Designing a minibinder against uracil phosphoribosyltransferase

The target is uracil phosphoribosyltransferase from Delftia acidovorans.

Target sequence: MSTLHLIDHPLVQHKLTLMRRKEASTNSFRRMLGELSTLMAYEITRDMPLQDIEIETPLETMTGKVIDGKKLVLVSILRAGNGFLDGMLNVVPGARIGHIGLYRDPETLQPVEYYFKMPSEMEERDVLVVDPMLATGNSAAAAVARLKQLNPKSIKFMCLLAAPEGVATMQKAHPDVDIYTAAVDRQLDAHGYILPGLGDAGDRIFGTK

Starting binder: MSFAEYIAQLHDLAESLRDPKDQVEAFKLIQKFAEAYPGSENIKEEVEELIRFIRENYPFKGQ

Computed backbone of the complex, before any changes:
């Protein structure tokens, strides 16, 4: 069973509440999403391996600890996942970026891939799949399934908001993939929006209708 | 604008189309575009032509 990690730090909860407000502007929403991405990255990278290096302080030589940032790949589920990238790169600037584009086939109701671009050597990398919303979970589950074909060392999923339906979908499809979120909201509505939610994350990030 | 940012723009356009069947056709066009056209110096012009084609051939939500 995958573990659901609720990132309930007061700063994260405070900014999430401000982002939920209908009157938050596109610029404010985007700025706070970047800030939240940075704060959530701090929590999610807690278990990244450290390696030793020899450094010189102004006073003496010491053994320090660093991460190998290029072993981390951030995979954005287009388009809304791109909203997380800048904030995460602020704290792990060596991370590599991948993208997956999916749409929902109206006849089968299943995700269909139309775009897939990943760094080389994925088998040597730890993958963090990002999407602000984990609603039905179908796109997230499809993205993870596709990425598993590349045999990465690990896969984690991060979102801003999740519905219980989406969490259940991911846990059933990928019991080995931990989920990180700032909140689990009440439910999906009939149209697949998370309630109480924050509206359409892609529209709020990019200023579209 | 990076290639991935152009793809995101095209994704948004496709989702703005009124008919789900048209959305699927737009995503298929985007897929073919992405497969055929890595790294061209005239990528902006070609994205604009694809946008124009989609806008001219498919009705949008709210029409």

All structures and shifts in binding described here are computed predictions, unconfirmed by measurement.

Round 1 tries Lys28Ile+Ala34Ile in the binder's second helix, where Lys28 grazes target Tyr103 and Ala34 rests against target Tyr115. Predicted binding is greatly reduced, so the starting design stays. The variant cannot be placed reliably on the target, which leaves the cause unclear.

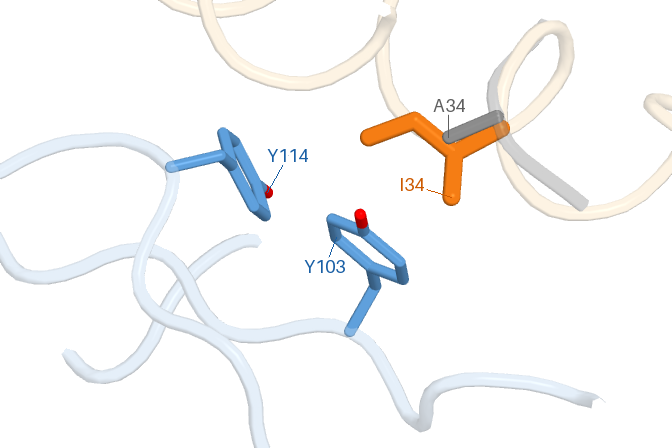
Ala34Ile near target Tyr103 and Tyr114, with the old binder overlaid on the new pose, the old side chain gray, the new one orange and target residues blue. Each close-up shows one of several predicted models, with close polar atoms joined by dashes; only those that persist from model to model count as bonds in the text.

Round 2 makes Ala4Ile+Ile7Val in the first helix. Ala4 touches target His99, and Ile7 touches target Leu78, Tyr114 and Tyr115. The pair is predicted to strengthen binding and is carried forward. Ile4 reaches target Leu78, His99 and Tyr115, while Val7 keeps only Tyr115. Added hydrophobic contact at position 4 may outweigh what position 7 gives up, though neither change is tested alone.

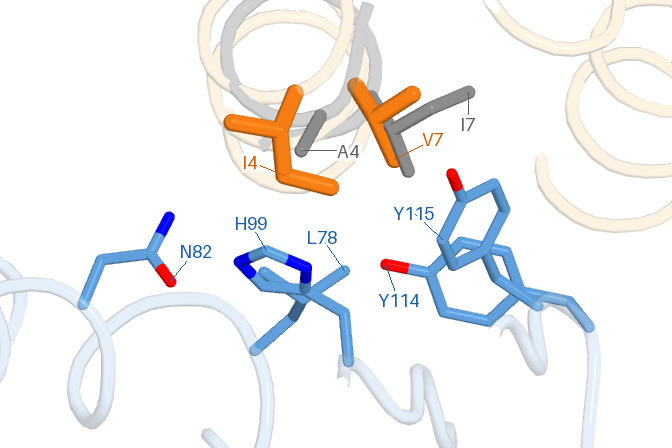
Ala4Ile+Ile7Val with target Leu78, His99, Tyr114 and Tyr115.

Round 3 tests Gln31Lys, at a second-helix position lying against target Tyr114. It is expected to help slightly and is kept. Lysine retains that contact, and its positive charge may suit nearby target Glu113, although no salt bridge is modelled.

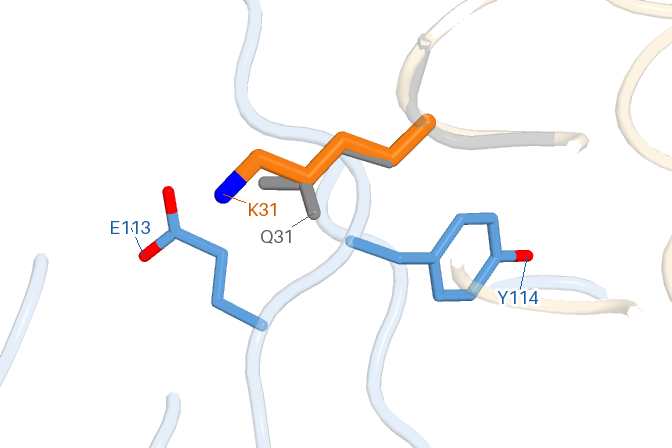
Gln31Lys beside target Glu113 and Tyr114.

Round 4 brings Lys21Tyr+Ser40Val, in the second helix and a loop respectively. Neither old residue has a steady target contact. Predicted binding is slightly improved, and both changes join the best design so far. Tyr21 lies against target Pro106 and Glu107, while Val40 stays out of contact. Aromatic rings often stack well on proline, a plausible source of the gain.

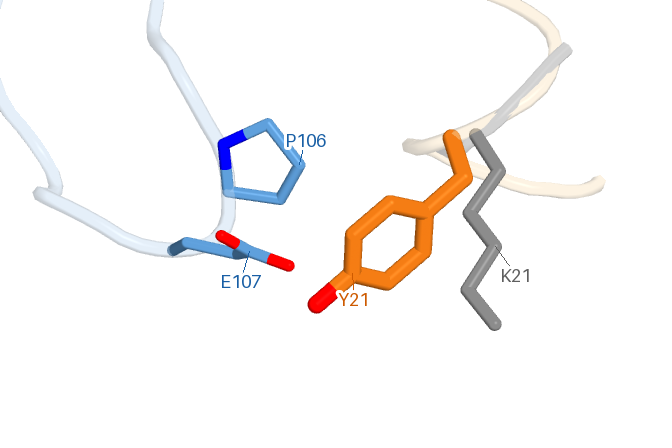
Lys21Tyr beside target Pro106 and Glu107.

Round 5 tries Ala8Tyr+Val24Ala. Ala8, in the first helix, brushes target Arg79 and Asn82; Val24, in the second, contacts target Tyr103 and Pro106. Predicted binding is about unchanged, and the pair is set aside. Tyr8 meets target Leu78 and hydrogen-bonds to Asn82 and His99. Ala24 keeps valine's partners, but binder Pro20 loses target Pro106. Gains and losses may cancel.

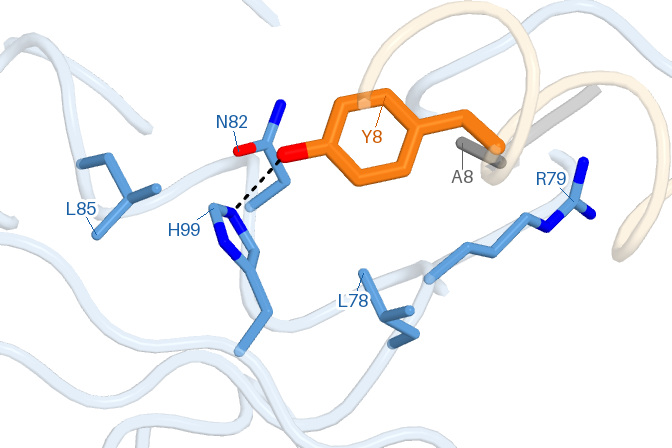
Ala8Tyr among target Leu78, Arg79, Asn82 and His99.

Round 6 makes Val7Tyr, where valine touches target Tyr115. The variant is expected to be a far weaker binder and is dropped. Tyr7 still touches Tyr115, but binder Phe3 no longer does. The bulky ring probably shifts the helix, at a cost that new hydrogen bonds to target Glu107 and Lys117 elsewhere do not repay.

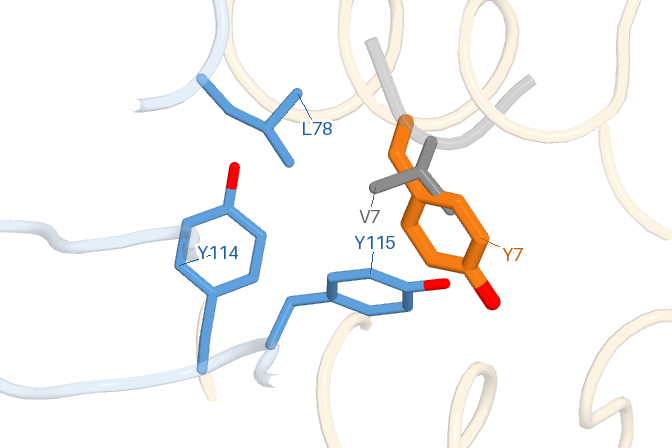
Val7Tyr with target Leu78, Tyr114 and Tyr115.

Round 7 tests Ala8Tyr alone, replacing the alanine that skims target Arg79 and Asn82. It is predicted to weaken binding, so alanine stays. Tyr8 contacts target Leu78, Arg79, Asn82 and Phe206, without its earlier hydrogen bonds. The ring may fit awkwardly here despite touching more of the target.

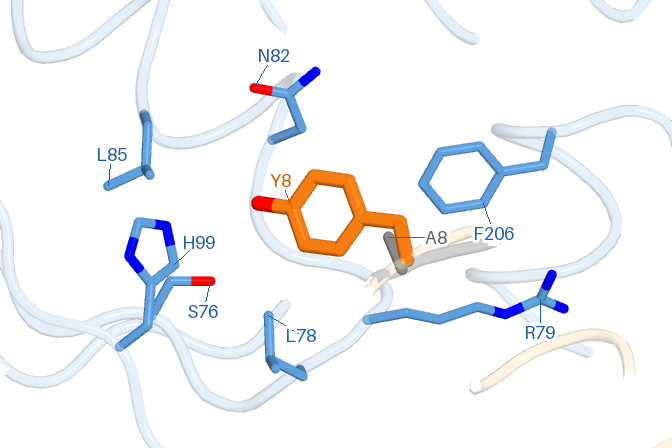
Ala8Tyr with target Leu78, Arg79, Asn82 and Phe206.

Round 8 tries Ala8Tyr+Ala34Leu, at the alanines near target Arg79 and against target Tyr115 respectively. The pair is expected to hurt and is not kept. Tyr8 now meets target Gly81 and Phe206, and Leu34 spans target Tyr114 and Tyr115. Binder Asp12 loses its salt bridge to target Arg79, and binder Ile4 loses target Leu78, suggesting that the added bulk displaces the first helix.

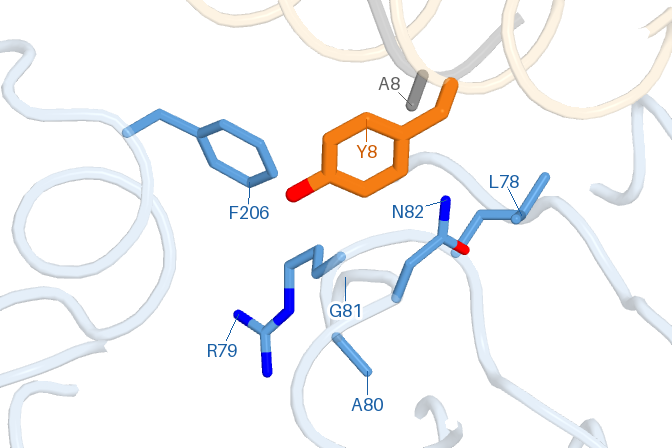
Ala8Tyr near target Arg79, Gly81 and Phe206.

Round 9 makes Phe3Lys+Ala8Phe in the first helix. Phe3 leans on target Tyr115, and Ala8 lightly touches target Arg79 and Asn82. Predicted binding is reduced, and the pair is dropped. Lys3 hardly reaches Tyr115, while Phe8 contacts target Leu78, Asn82 and His99, and binder Ile4 loses Leu78. Lost aromatic packing and crowding could both contribute.

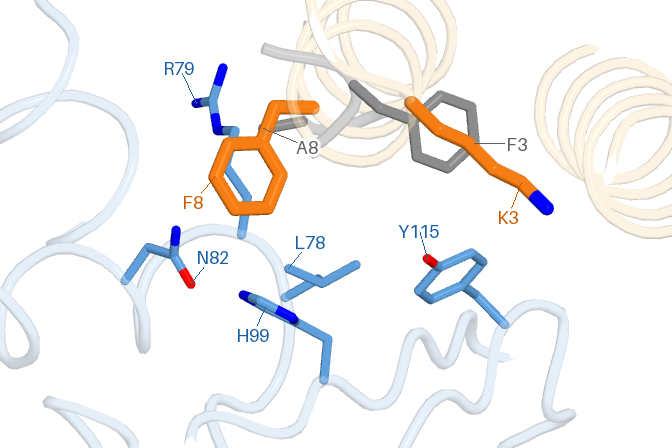
Phe3Lys+Ala8Phe with target Leu78, Asn82, His99 and Tyr115.

Round 10 tests Phe3Lys+Val24Ala, replacing the ring on target Tyr115 and the valine on target Tyr103 and Pro106. Predicted binding is essentially unchanged, and neither is adopted. Lys3 only grazes Tyr115, Ala24 keeps both partners, and binder Pro20 again loses Pro106. Comparing rounds 5 and 7 suggests that Ala24 can offset a loss elsewhere, though the contacts do not show how.

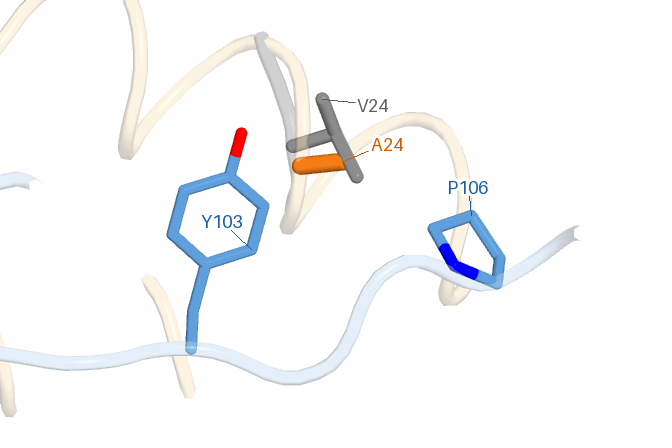
Val24Ala beside target Tyr103 and Pro106.

Round 11 places Glu46Pro in the third helix, where glutamate has no lasting target contact. It is expected neither to help nor to hurt and is left out. Proline also stays off the interface, which probably explains the indifference, although it generally destabilizes helices.

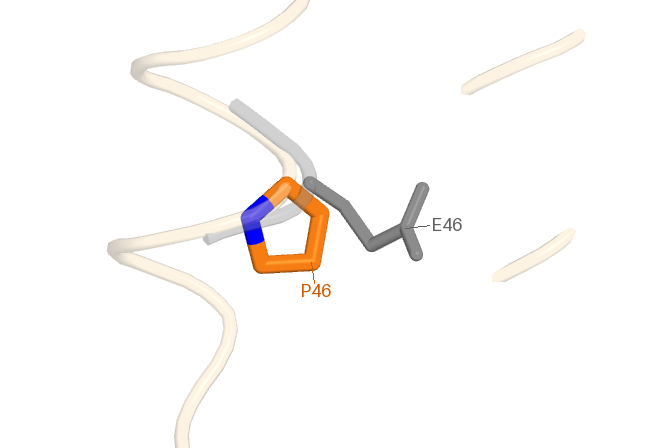
Glu46Pro, with no target residue close enough to draw.

Round 12 tries Val24Phe, at the valine against target Tyr103 and Pro106. It is predicted to diminish binding sharply and is rejected. Phe24 keeps both contacts and adds target Asp105, but binder Pro20 loses Pro106 and binder Val7 moves from target Tyr115 to Tyr114. The ring seems too large for a space that accepts valine or alanine.

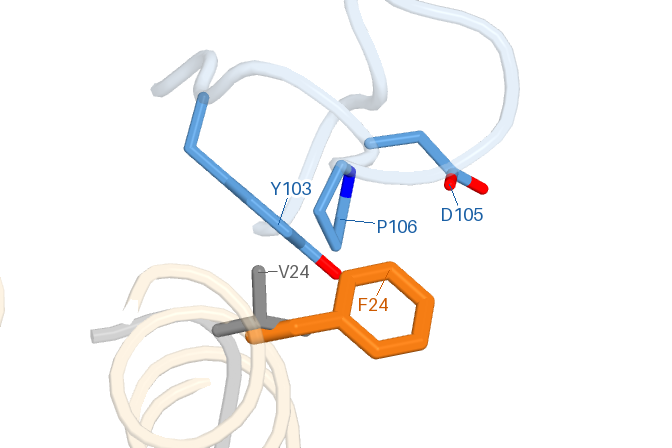
Val24Phe with target Tyr103, Asp105 and Pro106.

Round 13 makes Phe3Lys+Ala8Leu, where Phe3 touches target Tyr115 and Ala8 brushes target Arg79 and Asn82. This is expected to be a weaker binder and is dropped. Leu8 contacts target Leu78, Arg79 and Asn82, while Lys3 has no steady partner. Losing the ring against Tyr115 is a likely cost.

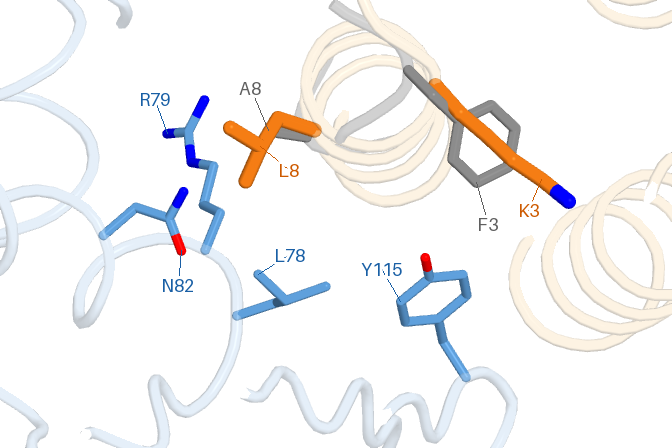
Phe3Lys+Ala8Leu with target Leu78, Arg79, Asn82 and Tyr115.

Round 14 tests Asp12Asn in the first helix. Asp12 forms a salt bridge with target Arg79, touches target Thr208 and sits near the like-charged target Asp203. Predicted binding is about unchanged, so aspartate stays. Asn12 hydrogen-bonds to Arg79 and Thr208; those bonds and the relief of repulsion may make up for the salt bridge.

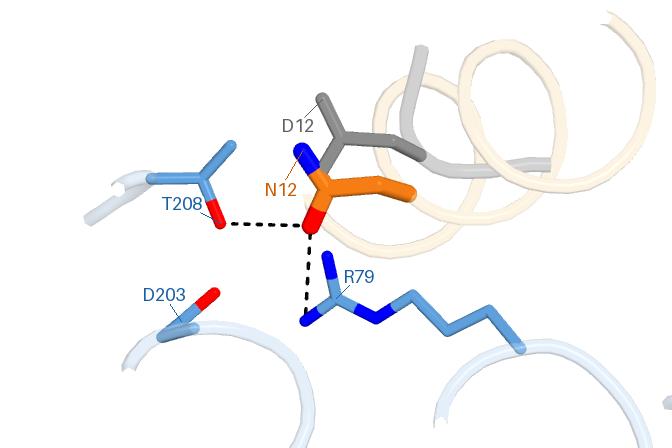
Asp12Asn among target Arg79, Asp203 and Thr208.

Round 15 tries Val7Ile+Asp12Glu, altering the contact with target Tyr115 and the salt bridge to target Arg79. Predicted binding holds roughly level, and the pair is not kept. Ile7 touches Tyr115, and Glu12 preserves the bridge without the close approach to target Asp203. Both positions appear to accept similar side chains.

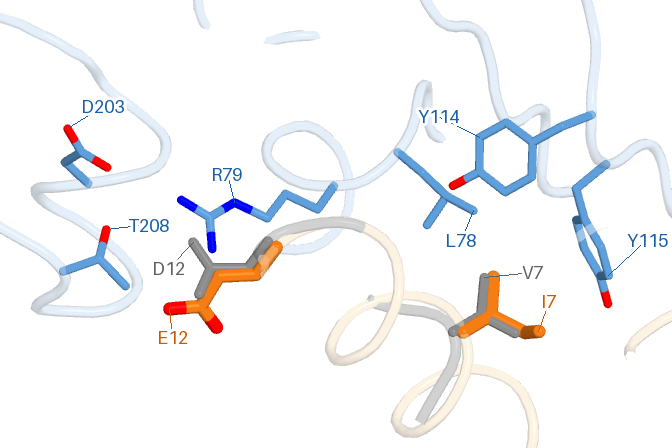
Val7Ile+Asp12Glu with target Arg79, Tyr115, Asp203 and Thr208.

Round 16 makes Ala8Leu+Lys31Gln. Ala8 skims target Arg79 and Asn82, and Lys31 lies against target Tyr114. Little change in binding is predicted, and the best design so far stands. Leu8 meets Arg79 and Asn82 more fully, and Gln31 keeps Tyr114. Leucine seems tolerated, which points toward Phe3Lys as the liability in round 13.

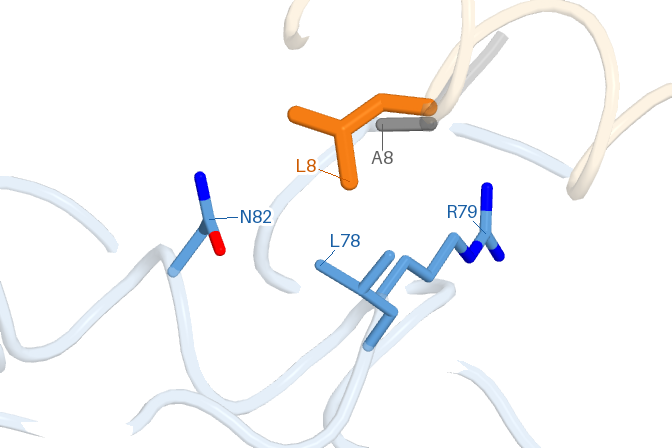
Ala8Leu beside target Leu78, Arg79 and Asn82.

Round 17 tests Tyr21Asn, replacing the ring against target Pro106 and Glu107. It is predicted to weaken binding slightly, so tyrosine stays. Asn21 scarcely reaches Pro106, supporting the idea that the ring makes a modest contribution.

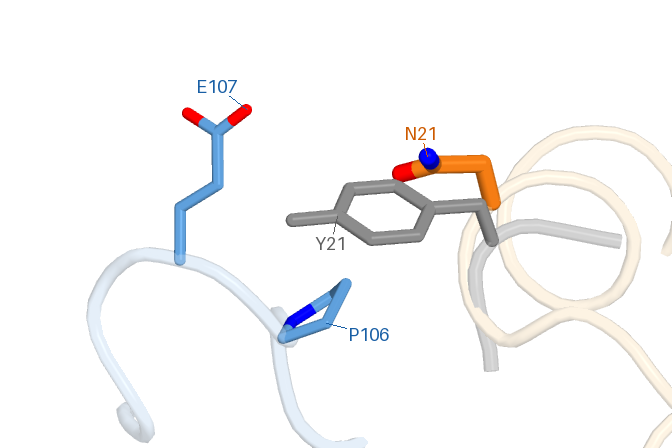
Tyr21Asn beside target Pro106 and Glu107.

Round 18 tries Ala8Leu+Tyr21Lys, at the alanine near target Arg79 and Asn82 and the tyrosine on target Pro106 and Glu107. Predicted binding is about unchanged, and the pair is set aside. Lys21 makes no steady contact, while Leu8 settles against Arg79 and Asn82, perhaps repaying that small loss.

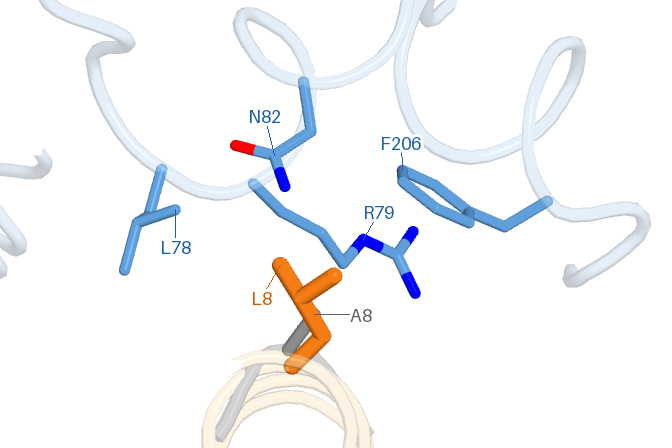
Ala8Leu with target Leu78, Arg79, Asn82 and Phe206.

The best design overall carries Ala4Ile+Ile7Val+Lys21Tyr+Gln31Lys+Ser40Val. It is expected to be a far stronger binder than the start, and its interface is modelled with moderate confidence.

Final binder: MSFIEYVAQLHDLAESLRDPYDQVEAFKLIKKFAEAYPGVENIKEEVEELIRFIRENYPFKGQ

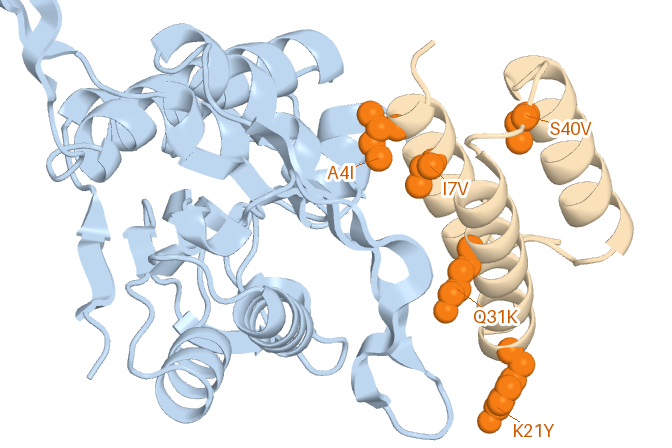
The final complex, with the target pale blue, the binder pale orange and side chains that differ from the start as orange spheres.

The predictions favor a largely hydrophobic face across the binder's first two helices. Binder Phe3, Ile4, Val7 and Ala34 gather around target Tyr115, with Ile4 also reaching target Leu78 and His99. Binder His11, Phe27 and Ile30, never varied, contact target Tyr114, as does position 31, where lysine is slightly preferred to glutamine. Target Pro106 appears to suit a small side chain at binder position 24 and, modestly, tyrosine at 21. Target Arg79 accepts an acidic or hydrogen-bonding partner at binder position 12.

The predictions disfavor aromatic rings at binder positions 7 and 24 most strongly, and generally at 8, where alanine or leucine fits. Replacing Phe3 or enlarging Ala34 also looks risky, though that evidence comes only from paired changes. Extra contacts are a poor guide on this surface when making them disturbs the existing packing.